# Fitting a minibinder to a MarR family regulator

The target is a MarR family transcriptional regulator from Pseudomonadota, and the sequence used may represent one domain of it. Its binding site combines several helical surfaces with loops that expose backbone to a partner.

Target sequence: MSNDTQNIIRHWREAVPNDRLAHLIRDASRAFHRALQVRLAQHGVPFGHWTFLRILWESDGLTQKELSERAGVMEPTTFTAMKAMESLGYIVRKQLPTNKKNMYVYLSDEGRALKKLLVPLAEETNSVSIEGIAPEDIKTTRTVLLAMIENLARDELLQTTPTARRKSGAAAGRKLSGKAAGKDKADKSDKPAAGNKKAAA

Starting minibinder, 76 residues: MSKFTKDDKEIVAFYSVRYFKINDPEVIEVALSILRRRIERYLDDDDDDDDDDEFMYLNVVSLYKMYSQKLERLQQ

This is the structural model for those sequences.
């Protein structure tokens, strides 16, 4: 008996190549997060704490605003997480003598020590995610993703020129750009065939 | 607007901070009920997520898994 299942799988594989890269990146990122969450849960670490610890292990002494920007979340969300992590003894918040309104976040010894326990979990998740993929494809993928990040960072600088985009309600504008909104810029700004589209926008 | 209120963020912080101290199965069941309700509310909302909503959702799910696993260990 021929197998209609193989035809269905082939159909889905053919449909996937036509998706926008932004959709695939979002789905891969979500799958990565779920796999990491399972491991973090076994160690009693909420995903939200991992997010900020990862940033702080690379750059200590950041403000809460800088942490929010690097994590891609709103400042009230960062504030709540910092309070929790301080209560758990993973961070210390300090003011500079000259600026009582800025709070700088530093790792405690306990927060630094978590690196040895938690980073291997992320490394294992990464290893699982690339099983069966040829090393050259992984290398190319890294190169492509870094180039896309650079292209989008340059575009963000151009879009935040004060005369054009900043005046449209900042939250709305930021949401659109931050939504990876993976749609909206429109599907159009990324299409090769739409030569004169919004790239200028 | 935001799918998670300030109260929801405080609930997440409350259970995050107290994870190692909450070991009574009945108290854990209450935590799971509260976290599950936030998960269900998020899933019923069809609006587009922003990055903050997605972060909060992932954090609530993470806590739910943490407390679920703890309850299982305590009942063995």
């Amino acid at each position: 008996m021929s197998n209609d299942t193989q035809n269905i799988i082939r159909h889905w594989r053919e449909a996937v190549p036509n998706d926008r890269l932004a959709h695939l990146i979002r789905d891969a990122s979500r799958a990565f997060h779920r796999a990491l969450q399972v491991r973090l849960a076994q160690h009693g670490v909420p995903f939200g704490h991992w997010t900020f610890l990862r940033i702080l292990w690379e750059s200590d002494g950041l403000t809460q605003k800088e942490l929010s920007e690097r994590a891609g979340v709103m400042e009230p969300t960062t504030f709540t997480a910092m309070k929790a992590m301080e209560s758990l003894g993973y961070i210390v918040r300090k003011q500079l003598p000259t600026n009582k309104k800025n709070m700088y976040v530093y790792l405690s010894d306990e927060g630094r020590a978590l690196k040895k326990l938690l980073v291997p979990l992320a490394e294992e998740t990464n290893s699982v995610s690339i099983e069966g993929i040829a090393p050259e494809d992984i290398k190319t993928t890294r190169t492509v993703l870094l180039a896309m990040i650079e292209n989008l960072a340059r575009d963000e600088l151009l879009q935040t020129t004060p005369t054009a985009r900043r005046k449209s309600g900042a939250a709305a504008g930021r949401k659109l750009s931050g939504k990876a909104a993976g749609k909206d810029k429109a599907d159009k700004s990324d299409k090769p065939a739409a030569g004169n589209k919004k790239a200028a926008a | 607007m935001s799918k998670f209120t300030k109260d929801d963020k405080e609930i997440v912080a409350f259970y995050s901070v107290r994870y190692f101290k909450i070991n009574d199965p009945e108290v854990i069941e209450v935590a799971l009920s509260i976290l599950r309700r936030r998960i269900e509310r998020y899933l019923d909302d069809d609006d587009d997520d922003d990055d903050d909503d997605e972060f909060m959702y992932l954090n609530v799910v993470s806590l739910y898994k943490m407390y679920s696993q703890k309850l299982e260990r305590l009942q063995q």

Every structure and binding effect described here is computed, not measured.

The binder's third helix makes most of the starting contacts, running from target M74 and T77, past F47 and G48, to A41 and G44. Its first helix lies alongside. Each design makes one or two swaps in the best design so far, and swaps carry forward only when the prediction improves.

## The third helix along the target's loops

N59M has no clear predicted effect on binding, so the starting design stays. Binder N59 hydrogen bonds to the backbone of target G48. Methionine gives up that bond and lies against target P46, G48 and H49, and this packing plausibly makes up for the loss.

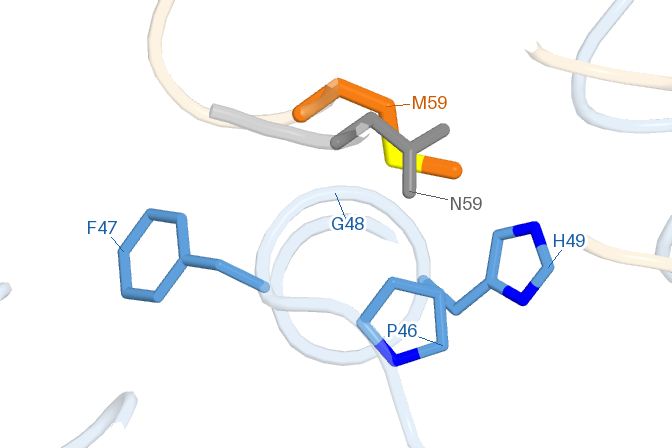
N59M beside target P46, F47, G48 and H49, with the old side chain gray, the new one orange and target residues blue. Only one of the repeated predictions is pictured each time, with dashes for its possible hydrogen bonds; the discussion ignores those that don't recur across predictions.

The M66A variant is predicted to bind far less avidly than the best design so far. Binder M66 covers target A41, G44, V45 and P46, a largely nonpolar patch that alanine is probably too short to reach across. The variant cannot be placed reliably on the target, so this explanation is an inference from the old contacts.

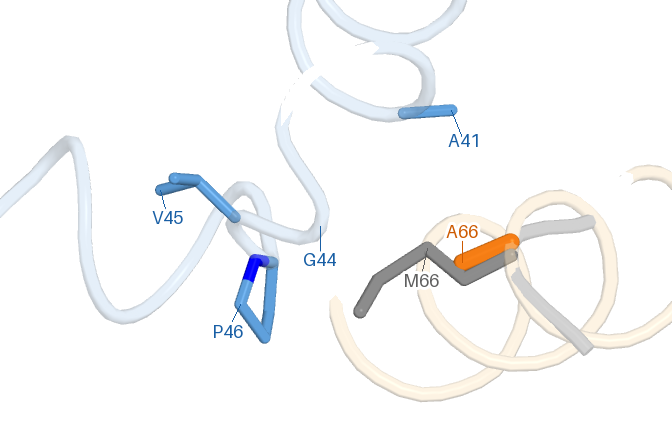
M66A beside target A41, G44, V45 and P46.

Once D52V is made, the binder is expected to grip more loosely. Binder D52 rests on target M74 and hydrogen bonds to its backbone and to target T77. The new contacts are uncertain, but a valine side chain cannot form hydrogen bonds, which may account for the decline.

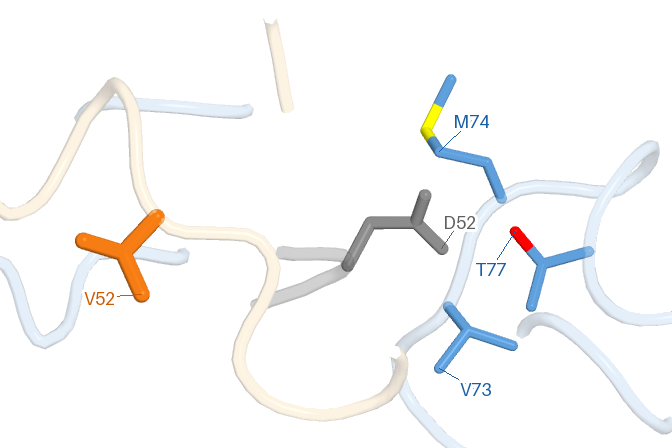
D52V laid onto the earlier pose, near target V73, M74 and T77.

Predicted binding under L58Q is severely impaired. Binder L58 nestles against target H33, Q37 and F47, with a backbone hydrogen bond to Q37. No dependable pose emerges for glutamine, whose polar amide may be a poor partner for those aromatic rings.

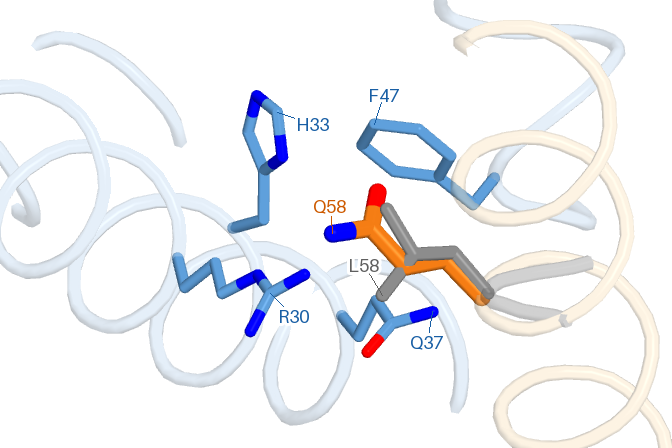
L58Q laid onto the earlier pose, near target R30, H33, Q37 and F47.

With N59L, predicted binding moves sharply downward, and the binder's placement becomes uncertain. Leucine cannot keep the side-chain hydrogen bond to target G48, but neither can the tolerated methionine. Shape may be the difference: an unbranched methionine can bend along the loop where a forked leucine cannot.

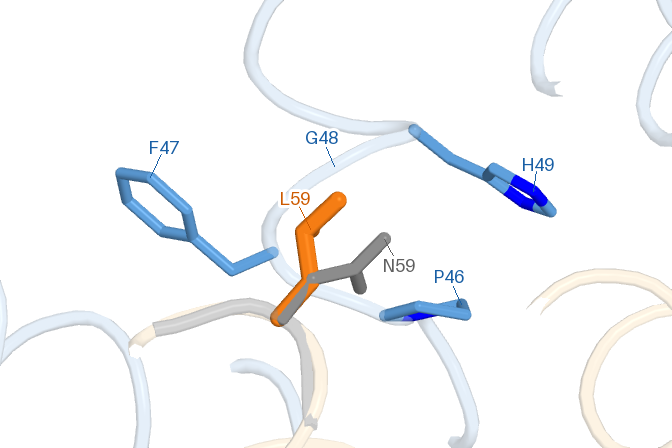
N59L laid onto the earlier pose, against target P46 through H49.

## The flanks of the third helix

E54D/Q69E is predicted to be unfavorable. Binder E54 forms a salt bridge with target R30, while binder Q69 only grazes target V38, A41 and Q42. Aspartate keeps the charge but has less reach, and E69 adds charge to an already acidic binder. The new contacts are unresolved, and either swap could be responsible.

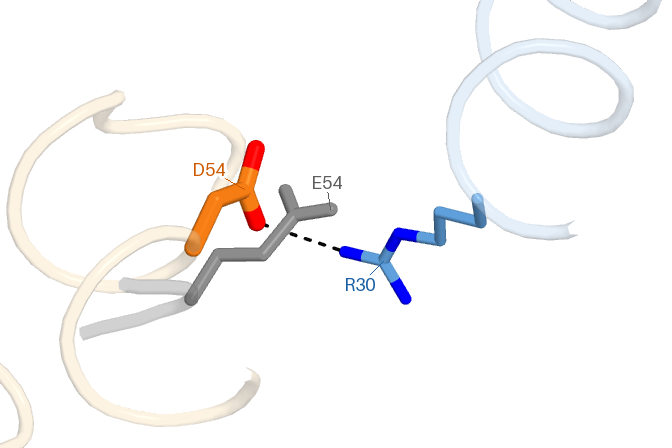
E54D beside target R30.

The D52I/V61I variant is predicted to bind less avidly than the best design so far. Its pose is uncertain, though isoleucine, like valine, lacks the polar group that binder D52 offers target M74 and T77. Binder V61 only brushes target Q37, but its swap may still share in the loss.

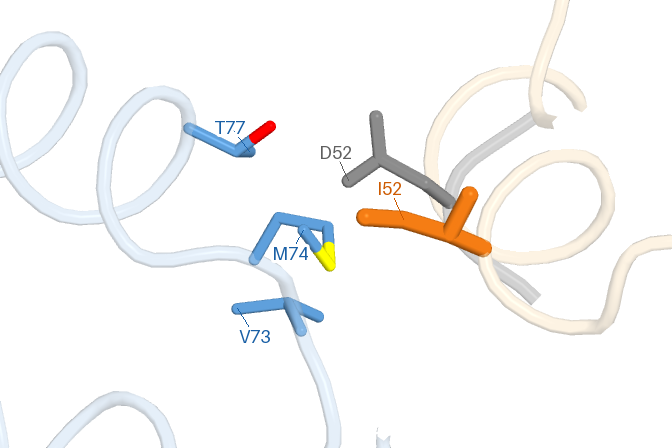
D52I beside target V73, M74 and T77.

## The surface around target F47

Once F55I/M66K is made, the binder is expected to hold on far more loosely. Binder F55 sits among target G48, T51, F52, V73 and T77. One swap removes that broad ring, and the other brings a charge to the nonpolar patch under binder M66. No reliable pose results, and the two effects cannot be separated.

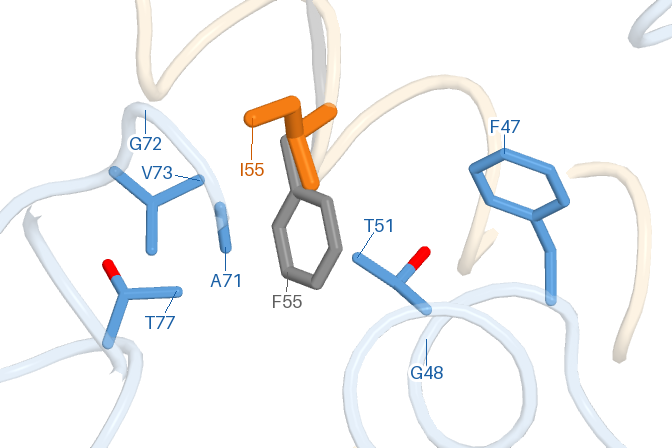
F55I laid onto the earlier pose, among target residues including G48, T51, V73 and T77.

Modelled binding under L58A is greatly impaired, with no well-defined complex. Alanine removes most of the side chain that meets target H33, Q37 and F47. Taken with L58Q, this suggests that the position needs both reach and nonpolar surface.

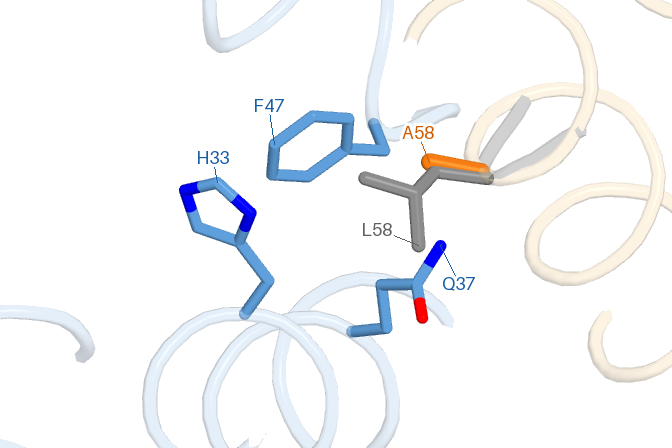
L58A laid onto the earlier pose, near target H33, Q37 and F47.

S62F sends predicted binding steeply downward. Binder S62 fits against target Q37 and F47 and hydrogen bonds to the F47 backbone. Phenylalanine has no hydroxyl and probably crowds this close approach, although the variant's placement is too uncertain to confirm a clash.

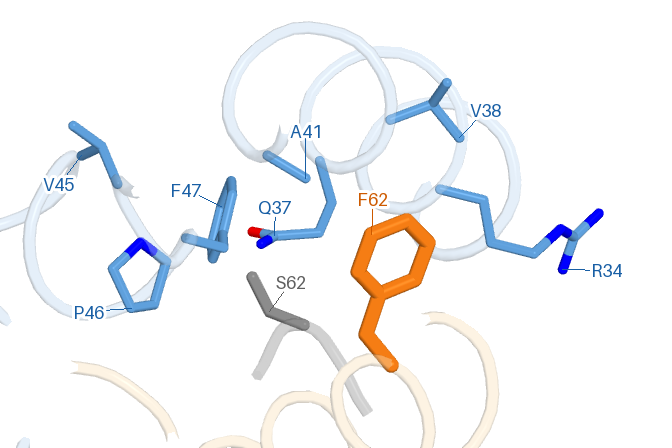
S62F among target residues including Q37, A41, P46 and F47.

## The first helix and neighboring contacts

E10Q/S16I is predicted to be strongly unfavorable. Both positions lie on the binder's first helix, where E10 skims target T80 and S16 skims target P46, H49 and L88. Such light contacts do not explain so large a loss, and the variant offers no trustworthy pose to inspect.

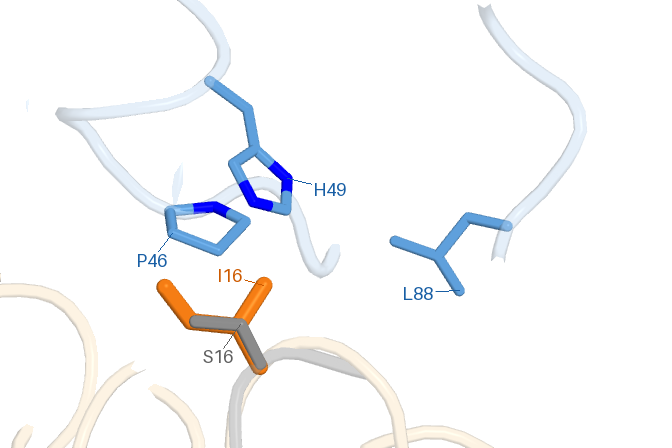
S16I laid onto the earlier pose, near target P46, H49 and L88.

The K9Y/M66I variant is expected to bind much less avidly. Binder K9, on the first helix, leans on target T77 and hydrogen bonds to it. Tyrosine replaces that flexible, charged chain with a ring, while isoleucine is shorter and stiffer than binder M66. With the new contacts unknown, either change could spoil the fit.

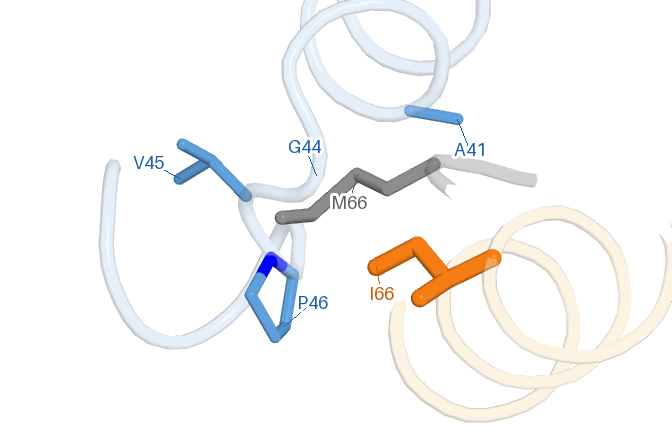
M66I beside target A41, G44, V45 and P46.

## Around target G48 and V73

Once N59R is made, the predicted grip is far looser, and the binder has no clear placement. Arginine puts a long, charged side chain where asparagine meets the target G48 backbone. Since methionine is tolerated, the bulky charged tip is a likelier problem than length alone.

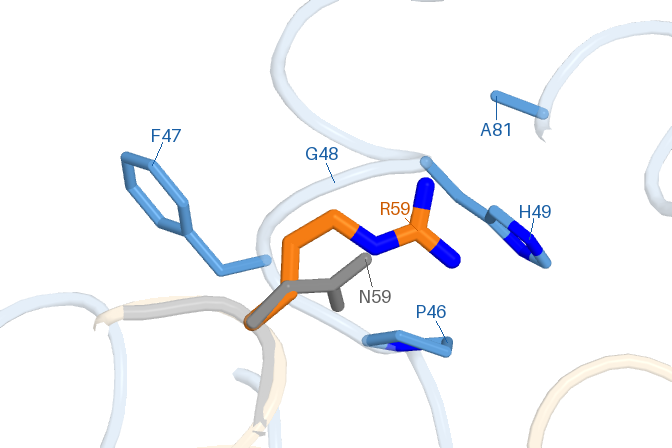
N59R laid onto the earlier pose, near target P46 through H49 and A81.

Computed binding under F55T is badly impaired, and the pose is uncertain. Small, polar threonine probably cannot fill the space between target T51, F52 and V73. Because this swap comes alone, it supports the importance of binder F55 more directly than F55I/M66K does.

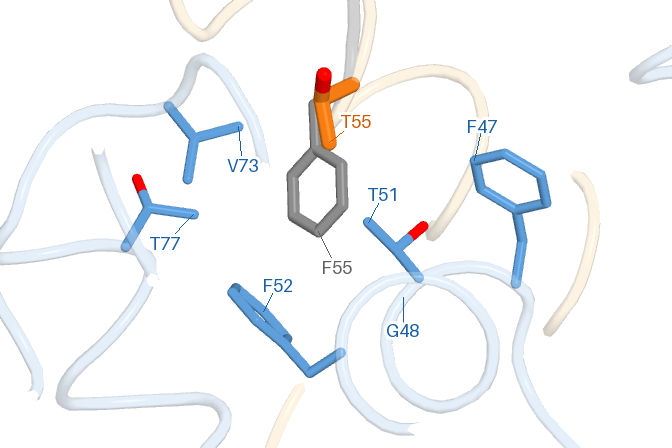
F55T laid onto the earlier pose, among target residues including T51, F52, V73 and T77.

With Y19H/D51Y, predicted binding moves downward, so the starting design is still the best so far. Binder Y19, on the first helix, lies over target G44, and binder D51, on the third, just reaches target G72. Histidine may cover less surface, or tyrosine may crowd the loop, but no reliable structure distinguishes these ideas.

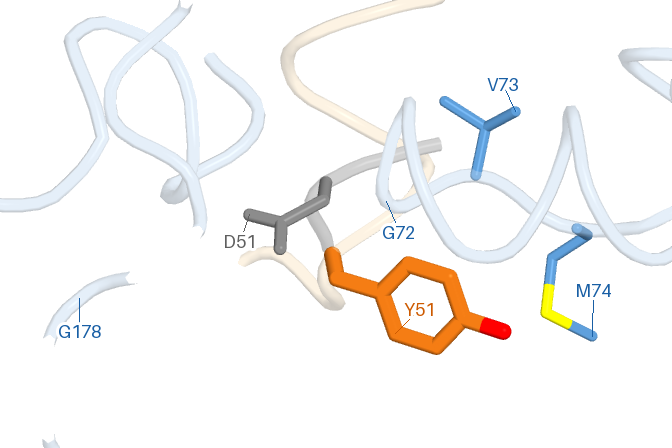
D51Y near target G72, V73, M74 and G178.

D7E/N59T is predicted to be strongly favorable, and both swaps carry forward. Binder T59 keeps the hydrogen bond to the target G48 backbone and also packs against that glycine, as suits a compact side chain with a hydroxyl and a methyl group. Elsewhere, binder Y42 gains a hydrogen bond to target R30. Position 7, on the first helix, has no steady target contact before or after. The contacts point toward threonine, but neither swap is tested alone.

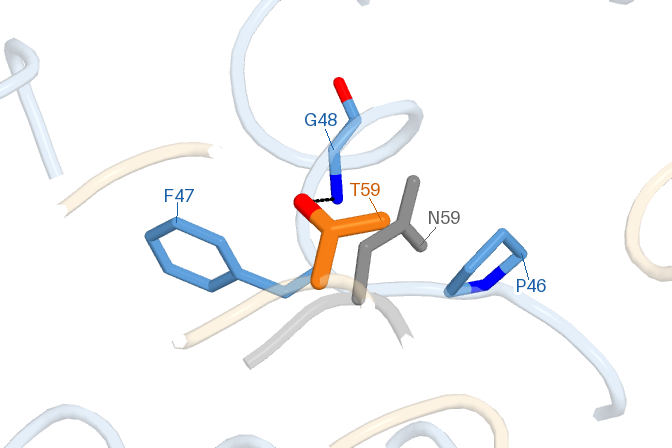
N59T beside target P46, F47 and G48.

## The target helix from H33 to A41

The K65I variant is predicted to bind more avidly than the best design so far, and it takes that place. Binder K65, on the third helix, makes only glancing contact with target R34, Q37, V38 and A41. Isoleucine settles onto the nonpolar V38 and A41 and removes a positive charge near R34, both plausible benefits. Binder R36 and I39 now also meet target I8, and binder Y64 meets target T5, while the bond from binder Y42 to target R30 disappears.

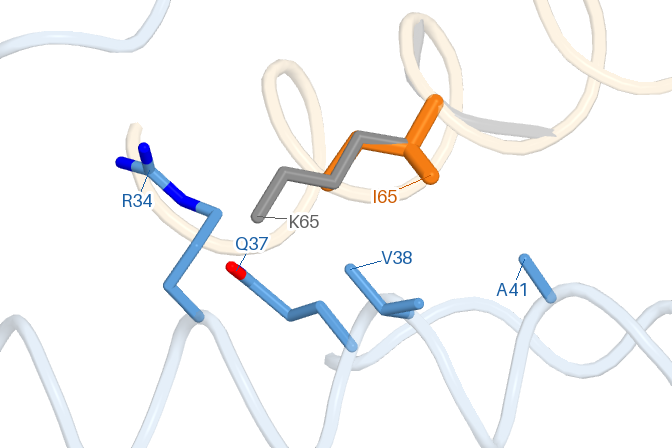
K65I near target R34, Q37, V38 and A41, with the old binder laid onto the new pose.

Predicted binding under L58K/T59N is impaired, and neither swap is kept. Binder K58 preserves the packing against target H33 and F47, presumably through its long hydrocarbon stem, keeps the backbone bond to Q37 and adds a hydrogen bond to H33. Binder N59 still bonds to target G48 but loses threonine's packing, and binder E72 loses its hydrogen bond to the target S2 backbone. Either swap could cause the decline, and an added hydrogen bond evidently does not guarantee a better prediction.

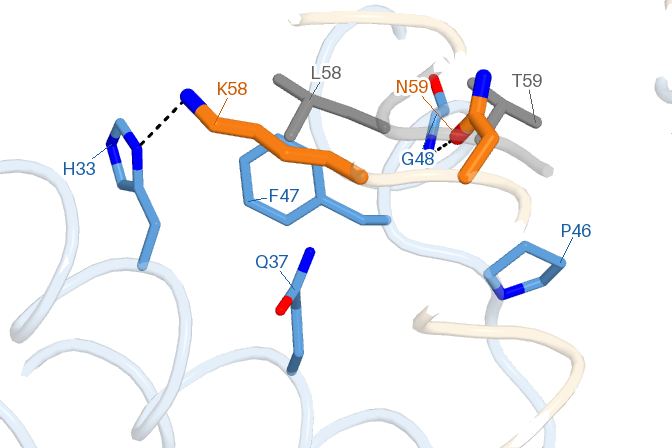
L58K/T59N beside target H33, Q37, P46, F47 and G48.

## The interface as a whole

The best design overall carries D7E/N59T/K65I. It has a confidently modelled interface and is predicted to bind far better than the start.

Final sequence: MSKFTKEDKEIVAFYSVRYFKINDPEVIEVALSILRRRIERYLDDDDDDDDDDEFMYLTVVSLYIMYSQKLERLQQ

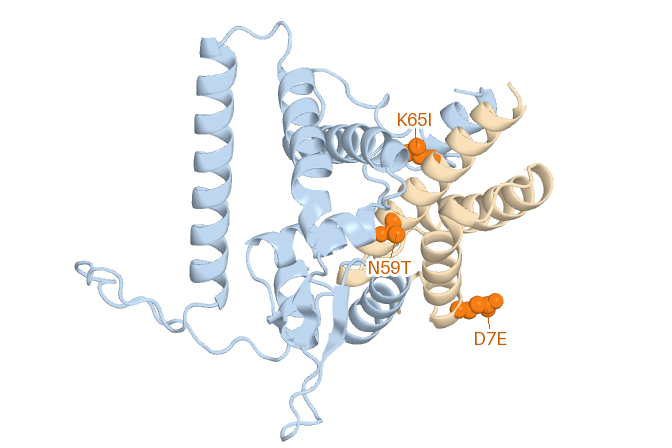
The final complex, with the target pale blue, the binder pale orange and the side chains changed by D7E/N59T/K65I as orange spheres.

The predictions favor a third helix that combines nonpolar packing with compact polar groups aimed at the target's backbone. For packing, they prefer an aromatic ring at binder position 55, leucine at 58 against target H33 and F47, isoleucine at 65 on target V38 and A41, and a long, flexible methionine at 66. For backbone hydrogen bonds, they prefer aspartate at 52 toward target M74, serine at 62 toward target F47, and threonine at 59 toward target G48, though threonine is seen only together with D7E.

The predictions argue against shrinking binder positions 55, 58 or 66, placing a branched nonpolar residue at 52, putting a large ring at 62, or using leucine or arginine at 59. They also favor leaving the first helix's target-facing residues as they are, although that evidence comes only from paired swaps.